The target is a phage head-tail adapter protein from Macrococcus.

Target sequence: MNPLEVRTINQWPDSKVVDDTKLQMLIEVYRGIAQDECNDQFIDGYEPMGVKKFIAYSINLHGEELFTSKSMGSVSYSYSDIPKSITNYLSPYMKMRW

Starting binder sequence: MPTTIAVAIQNMIAKLQSILENAKKEIEKKEKGGDGKKEEKKEKIEELEEIFKIAQSIAASYAERAMERMM

Predicted structure:
């Protein structure tokens, strides 16, 4: 999954500017979370659409701080509970852990 | 079985480190042929390191929550 896909899924206007490396790091984090939640592995560029939506919408939860070059004021981000409306995108891909 | 989340986190951190280092190399390459904008390059690198810390913090926080669900 690449930064363009994040922008496209979230329908960000062209006026919203985000560093591609910033997005790539967040993509890796949320893909890793999706893989753990699903008990599966997703290959970069071949993620199912529901996984791509989970990644993109999770990144969008960061809000306006995502779009500033001065994101230094928010040094301690943490994994917050992602709404079920977003985590539900993973449900078709979840594998059982025995 | 107790190491599954730890392996997932280590893999995420390794990928994040690779992305950070590649981005630093690209910034360094562009500035070698450029002018005296050393301050701008340093500022960009610091921003990337802050983003890396944020991403790493998200991964660690997820691991903590995932372990709580196992208890």
């Amino acid at each position: 999954m690449n930064p363009l896909e994040v922008r496209t899924i979230n329908q960000w206007p062209d006026s919203k500017v985000v560093d591609d490396t910033k997005l790539q790091m967040l993509i890796e984090v949320y893909r890793g979370i999706a893989q753990d939640e699903c008990n599966d592995q997703f290959i970069d560029g071949y993620e199912p659409m529901g996984v791509k939506k989970f990644i993109a919408y999770s990144i969008n939860l960061h809000g306006e701080e995502l779009f500033t070059s001065k994101s230094m004021g928010s040094v301690s981000y943490s994994y917050s509970d992602i709404p079920k409306s977003i985590t539900n995108y993973l449900s078709p891909y979840m594998k059982m852990r025995w | 079985m107790p190491t599954t989340i730890a392996v997932a986190i280590q893999n995420m951190i390794a990928k994040l480190q690779s992305i950070l280092e590649n981005a630093k190399k690209e910034i360094e390459k562009k500035e070698k042929g450029g002018d005296g904008k050393k301050e701008e390059k340093k500022e960009k690198i610091e921003e990337l390191e802050e983003i890396f810390k944020i991403a790493q913090s998200i991964a660690a926080s997820y691991a903590e929550r995932a372990m709580e669900r196992m208890m």

All structures and effects on binding described here are computed predictions, not measurements.

## Variant 1: two valines

What does I51V+R65V do to the starting binder?

Result: The pair is predicted to be helpful and becomes the current lead. V51 keeps isoleucine's packing against the target's K22 and M25, while V65 stays on target Y79 but gives up a salt bridge to D81. Nearby, binder E47 gains a salt bridge to target K22. Neither substitution can be credited alone.

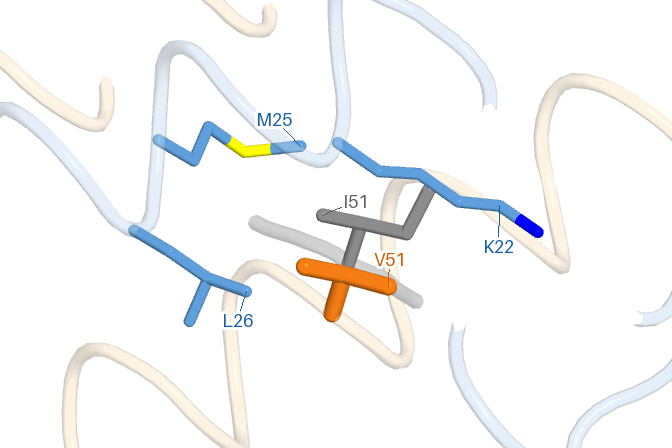
I51V beside target K22, M25 and L26, with the old side chain gray, the new one orange and target residues blue. Only one of the repeated predictions is pictured each time, with dashes for its possible hydrogen bonds; only those that persist from model to model count as bonds in the text.

## Variant 2: both helices

How does L16A+I19V+I54L+S57Q compare with the current lead?

Result: This set is predicted to be helpful, and all four substitutions carry forward. On the first helix, the smaller A16 and V19 still reach target M25, though V19 lets go of E28. On the second, L54 trades target Y77 for H62, and Q57 loses serine's hydrogen bond to the Y77 backbone. Trimming the first helix may let the binder settle more comfortably.

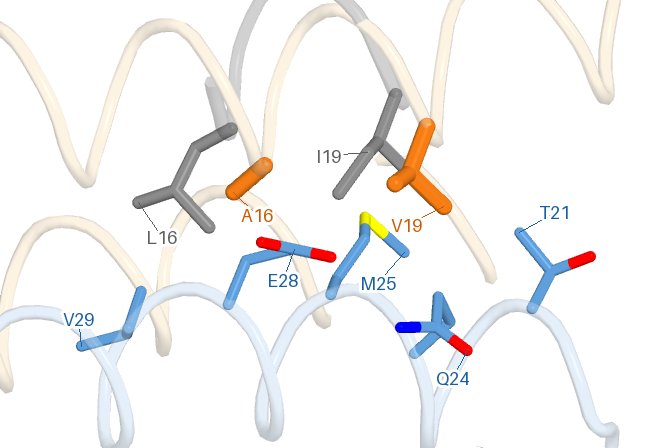
I19V and L16A near target Q24, M25, E28 and V29.

## Variant 3: position 55

What happens with A55F?

Result: The substitution is predicted to be very harmful. Alanine only grazes the target's L26 and V29, whereas phenylalanine presses against K22, M25 and L26. Binder L48 and V51 both lose M25, and V51 also loses L26. The ring seems to gain its contacts by crowding out its neighbors.

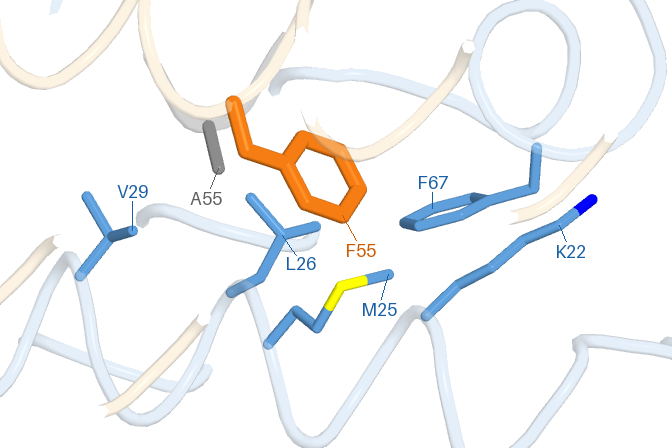
A55F among target K22, M25, L26 and V29.

## Variant 4: four hydrophobic side chains

What is the effect of K15F+L48F+S61L+Y62F?

Result: The combination is predicted to be severely harmful, and the binder cannot be placed reliably. In the current lead, K15 rests on target E28, L48 on T21, K22 and M25, and S61 and Y62 hydrogen-bond to the target. Added bulk or lost hydroxyls could be responsible, but no new contacts are available to decide.

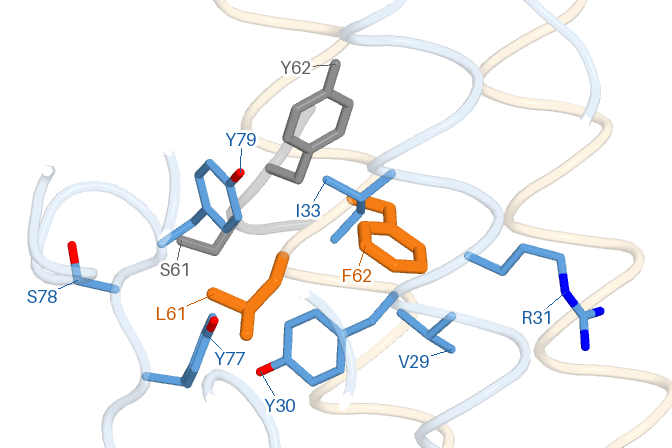
Y62F and S61L overlaid on the current lead's pose, near target I33, Y77 and Y79.

## Variant 5: positions 16 and 48

How does the binder respond to A16K+L48Q?

Result: These substitutions are predicted to be strongly harmful. K16 still touches target M25, but Q48 merely brushes T21, abandoning leucine's packing on K22 and M25. The binder shifts, and its M12 loses target G32 and I33. Polar groups probably suit the greasy patch around M25 poorly.

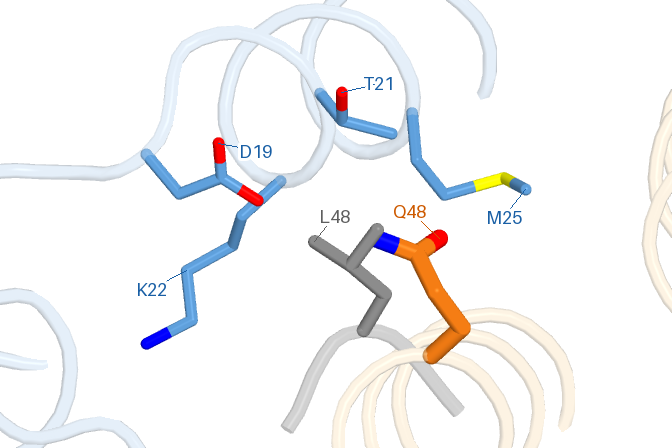
L48Q near target T21, K22 and M25.

## Variant 6: positions 52 and 55

What comes of F52W+A55Y?

Result: The pair is predicted to be very harmful. W52 adds target V29 to its M25 contact. Y55 packs against target K22, M25, L26 and L66, hydrogen-bonding to the L66 backbone. Yet binder L48 and V51 lose the same contacts as with A55F, again suggesting crowding at position 55.

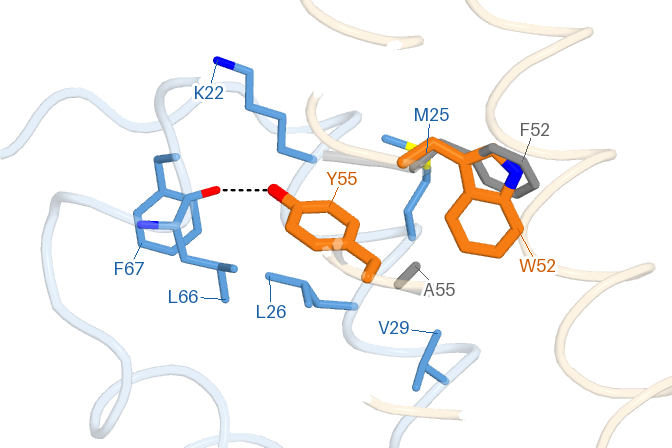
A55Y and F52W near target K22, M25, L26, V29 and L66.

## Variant 7: two acidic side chains

Where does Q57E+S61D leave the design?

Result: The change is predicted to be harmful. E57, like glutamine, hardly touches the target. D61 keeps serine's contact with target Y77 and hydrogen bond to the Y79 backbone, and adds S78, while binder V65 loses target S80. The contacts explain little, though moving negative charge out of water and into the interface may be costly.

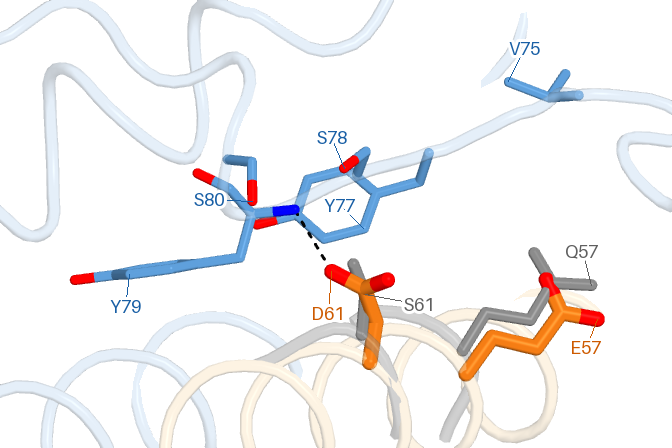
S61D and Q57E along target V75, Y77, S78 and Y79.

## Variant 8: positions 54 and 62

What does L54W+Y62F do?

Result: Together they are predicted to be highly harmful. W54 lies on target L26 instead of H62, which binder I58 also loses. Without tyrosine's hydroxyl, F62 loses the hydrogen bonds to target D36 and E37, and it packs only against Y79. That lost polar anchor is a plausible cause, though tryptophan may share the blame.

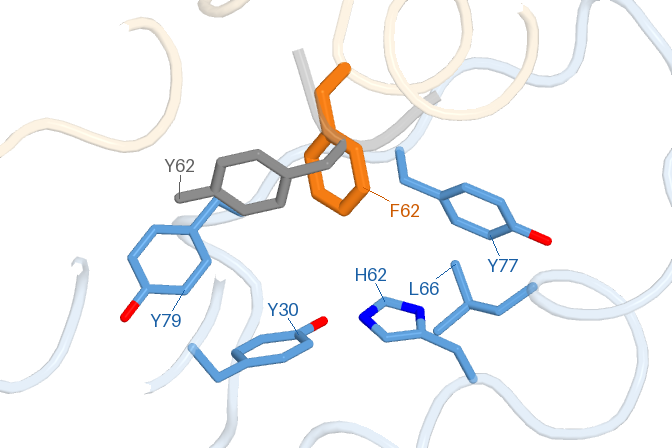
Y62F near target Y30, Y77 and Y79, with the old binder overlaid on the new pose.

## Variant 9: alanine and lysine

How does F52A+A55K fare?

Result: This variant is predicted to be severely harmful, and no dependable binding arrangement emerges. It removes the ring that covers target M25 and puts a long, charged side chain where alanine sits near target L26 and V29. Either could disrupt this hydrophobic region.

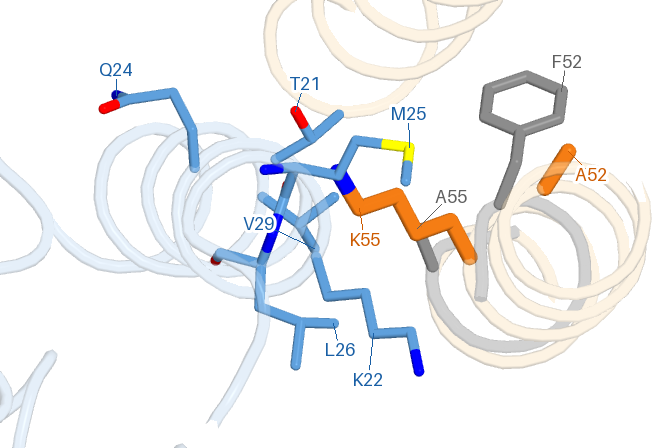
A55K and F52A overlaid on the current lead's pose, near target M25, L26 and V29.

## Variant 10: positions 15 and 50

What follows from K15R+E50A?

Result: The pair is predicted to be harmless but no improvement, so the current lead stays. Like lysine, R15 lies against target E28 with its positive charge near target R31. A50 keeps glutamate's contact with target M72, suggesting that this contact needs no charge.

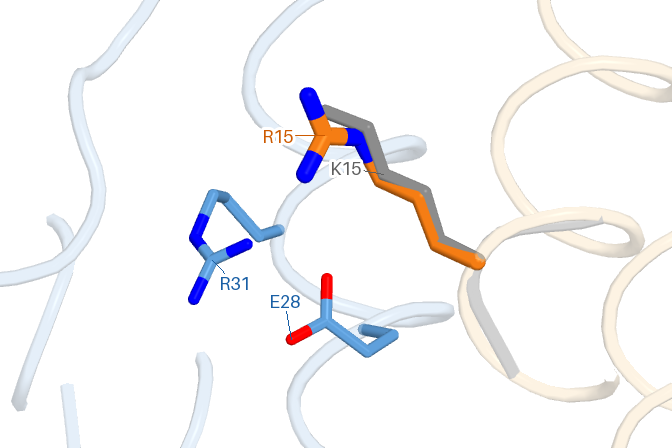
K15R beside target E28 and R31.

## Variant 11: position 44

What is the effect of K44Q?

Result: K44Q is predicted to be harmless, with no gain to carry forward. Lysine forms a salt bridge with target D19 but also sits near the positive target K22. Glutamine only skims D19, so the lost attraction and the relieved repulsion may roughly cancel.

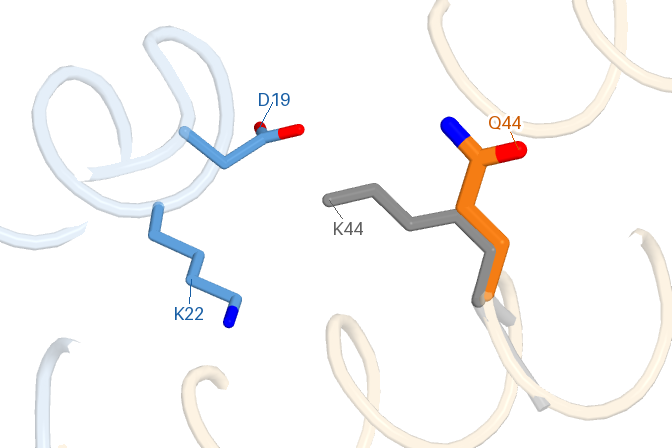
K44Q beside target D19 and K22.

## Variant 12: position 54

What happens with L54A?

Result: This substitution is predicted to be harmful. Alanine touches target Y77 but no longer H62, and binder I58 loses H62 too. A new hydrogen bond from binder Q57 to the target's Y77 backbone does not compensate. Leucine's reach appears to support the packing around H62.

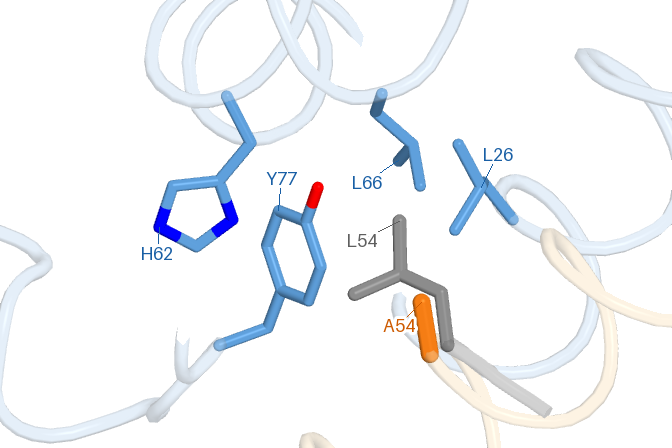
L54A among target L26, H62, L66 and Y77.

## Variant 13: the N-terminus

What does M1S do?

Result: M1S is predicted to be helpful and joins the current lead. Neither methionine nor serine makes lasting contact with the target from this terminal position, so the contacts do not explain the gain.

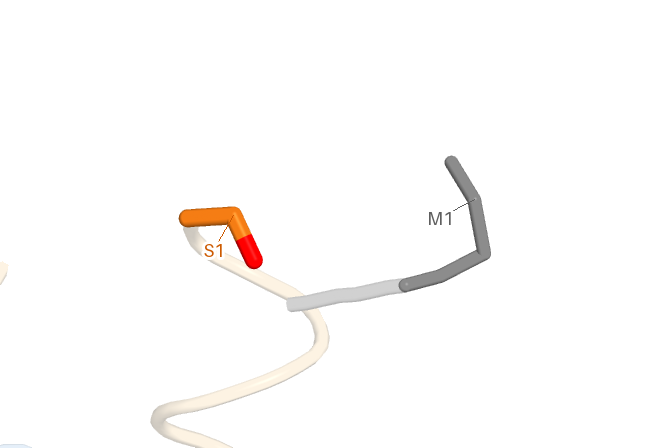
M1S with the old binder overlaid on the new pose and no target residue close enough to draw.

## Variant 14: a ring at position 44

How does K44F compare with the current lead?

Result: The swap is predicted to be harmless, without earning a place in the design. Phenylalanine rests against target D19 in place of lysine's salt bridge, and binder L54 picks up target L26. As with K44Q, the bridge looks dispensable.

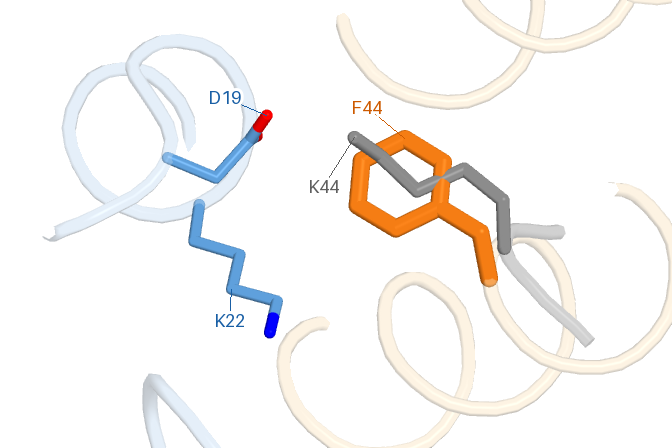
K44F beside target D19 and K22.

## Variant 15: positions 50 and 52

What comes of E50K+F52Y?

Result: The two are predicted to be harmless, leaving the current lead in place. There, E50 hydrogen-bonds to the target's G73 backbone, whereas K50 only grazes S69 and M72. Y52 covers target M25 as phenylalanine does, which may be why the added hydroxyl is tolerated.

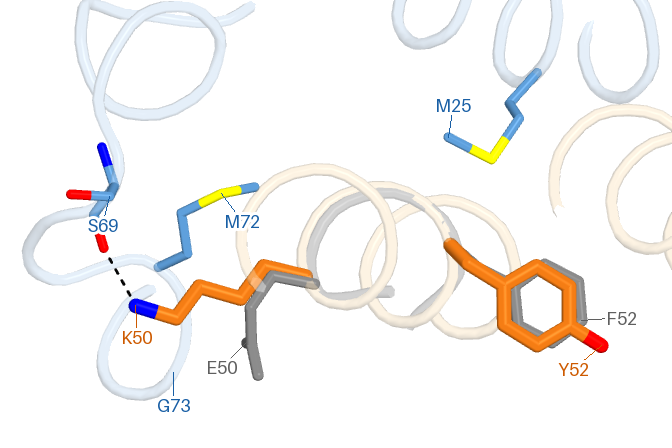
E50K and F52Y near target M25, S69, M72 and G73.

## Variant 16: two shorter side chains

How does the binder respond to A8G+E50D?

Result: Shortening both is predicted to be harmless, and neither substitution is kept. G8 loses alanine's contact with target D36, and D50 rests on target M72 instead of hydrogen-bonding to G73. Neither original contact seems essential.

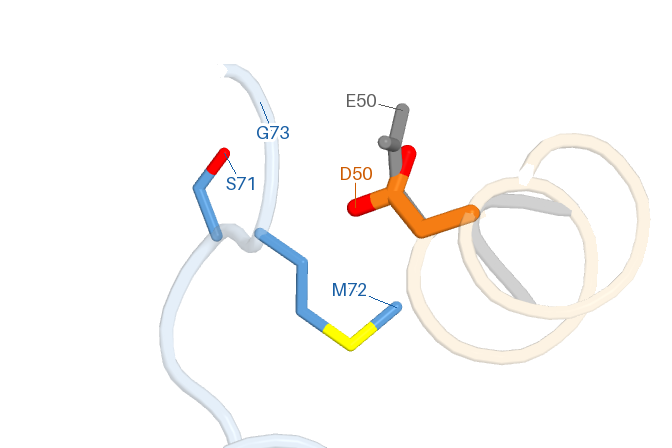
E50D near target S71, M72 and G73.

## Variant 17: position 47

What is the effect of E47Q?

Result: Removing this charge is predicted to be harmless, so the current lead stands. Glutamine stays against target S69 but loses the salt bridge to K22. Binder L48 also lets go of K22, while V51 gains target L66 and L54 gains target M72, perhaps offsetting the losses.

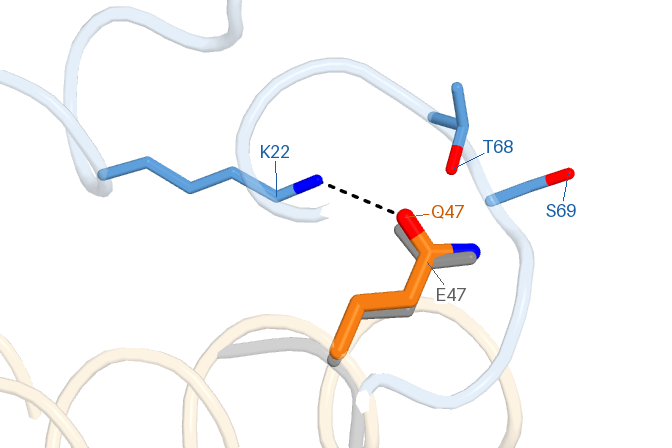
E47Q near target K22, T68 and S69.

## Variant 18: a ring at position 47

What does E47Y do?

Result: Tyrosine is predicted to be harmless but no better, and is not adopted. It replaces the salt bridge with hydrogen bonds to target K22 and the T68 backbone, and packs against S69 and K70. Binder L48 loses target K22 and V51 loses target L26, so the exchange may simply be even.

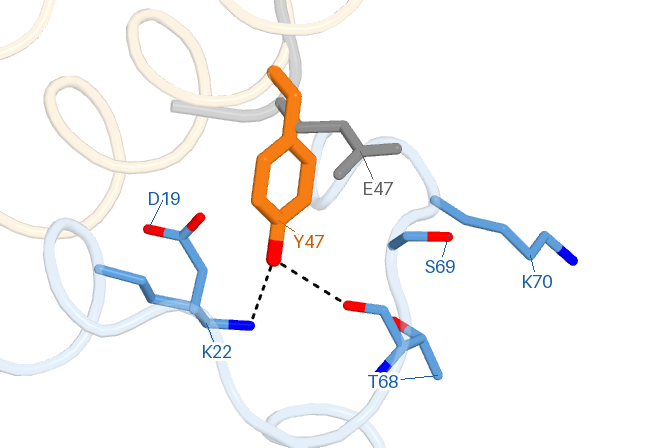
E47Y among target K22, T68, S69 and K70.

## Variant 19: positions 4, 15, 61 and 62

How does T4E+K15W+S61R+Y62I fare?

Result: The set is predicted to be very harmful, with no trustworthy placement of the binder. In the current lead, T4 grazes target D36 and R97, and K15 lies on target E28. The likelier trouble is replacing the small S61 beside target Y77 and Y79 and removing Y62's hydroxyl, although no single cause is isolated.

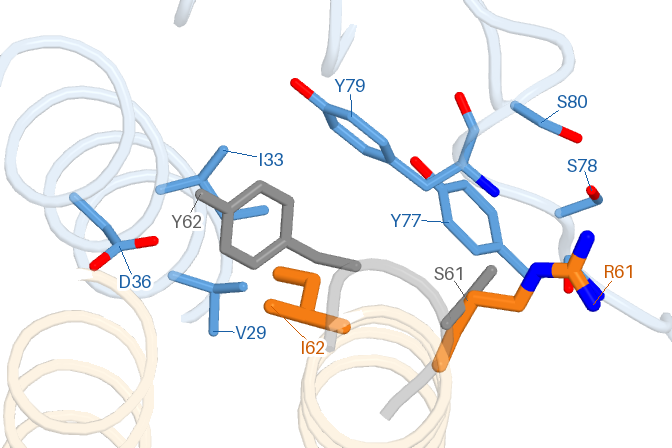
Y62I and S61R overlaid on the current lead's pose, near target I33, D36, Y77 and Y79.

## What this target wants

The best design is variant 13, carrying M1S+L16A+I19V+I51V+I54L+S57Q+R65V. It is predicted to be far better than the starting binder, with a confidently modelled interface.

Final binder sequence: SPTTIAVAIQNMIAKAQSVLENAKKEIEKKEKGGDGKKEEKKEKIEELEEVFKLAQQIAASYAEVAMERMM

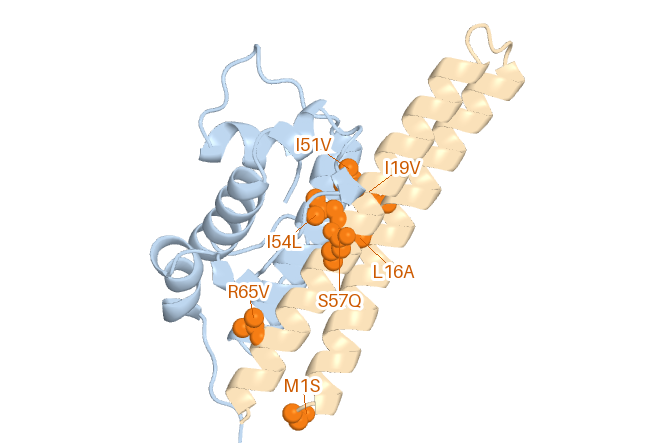
The final complex, with the target pale blue, the binder pale orange and side chains that differ from the start as orange spheres.

The predictions favor closely fitted hydrophobic packing around target M25, supplied by binder A16, V19, L48, V51 and F52, with binder M12 covering target V29, G32 and I33. Tyrosine also appears acceptable at binder position 52. Position 55 is best left as alanine, while leucine at 54 works alongside I58 against target H62.

Further along, they favor keeping binder S61, which hydrogen-bonds to the target's Y79 backbone, and Y62, which hydrogen-bonds to target D36 and E37. Every variant replacing either fares worse, though always with other substitutions present. Binder positions 44, 47 and 50 accept varied chemistry with little predicted effect.

The changes to avoid, on these predictions, are bulk at binder position 55, alanine at 54 and, less certainly, polar side chains at 16 and 48 or paired acids at 57 and 61. Extra contacts are a poor bargain when they displace the packing around target M25.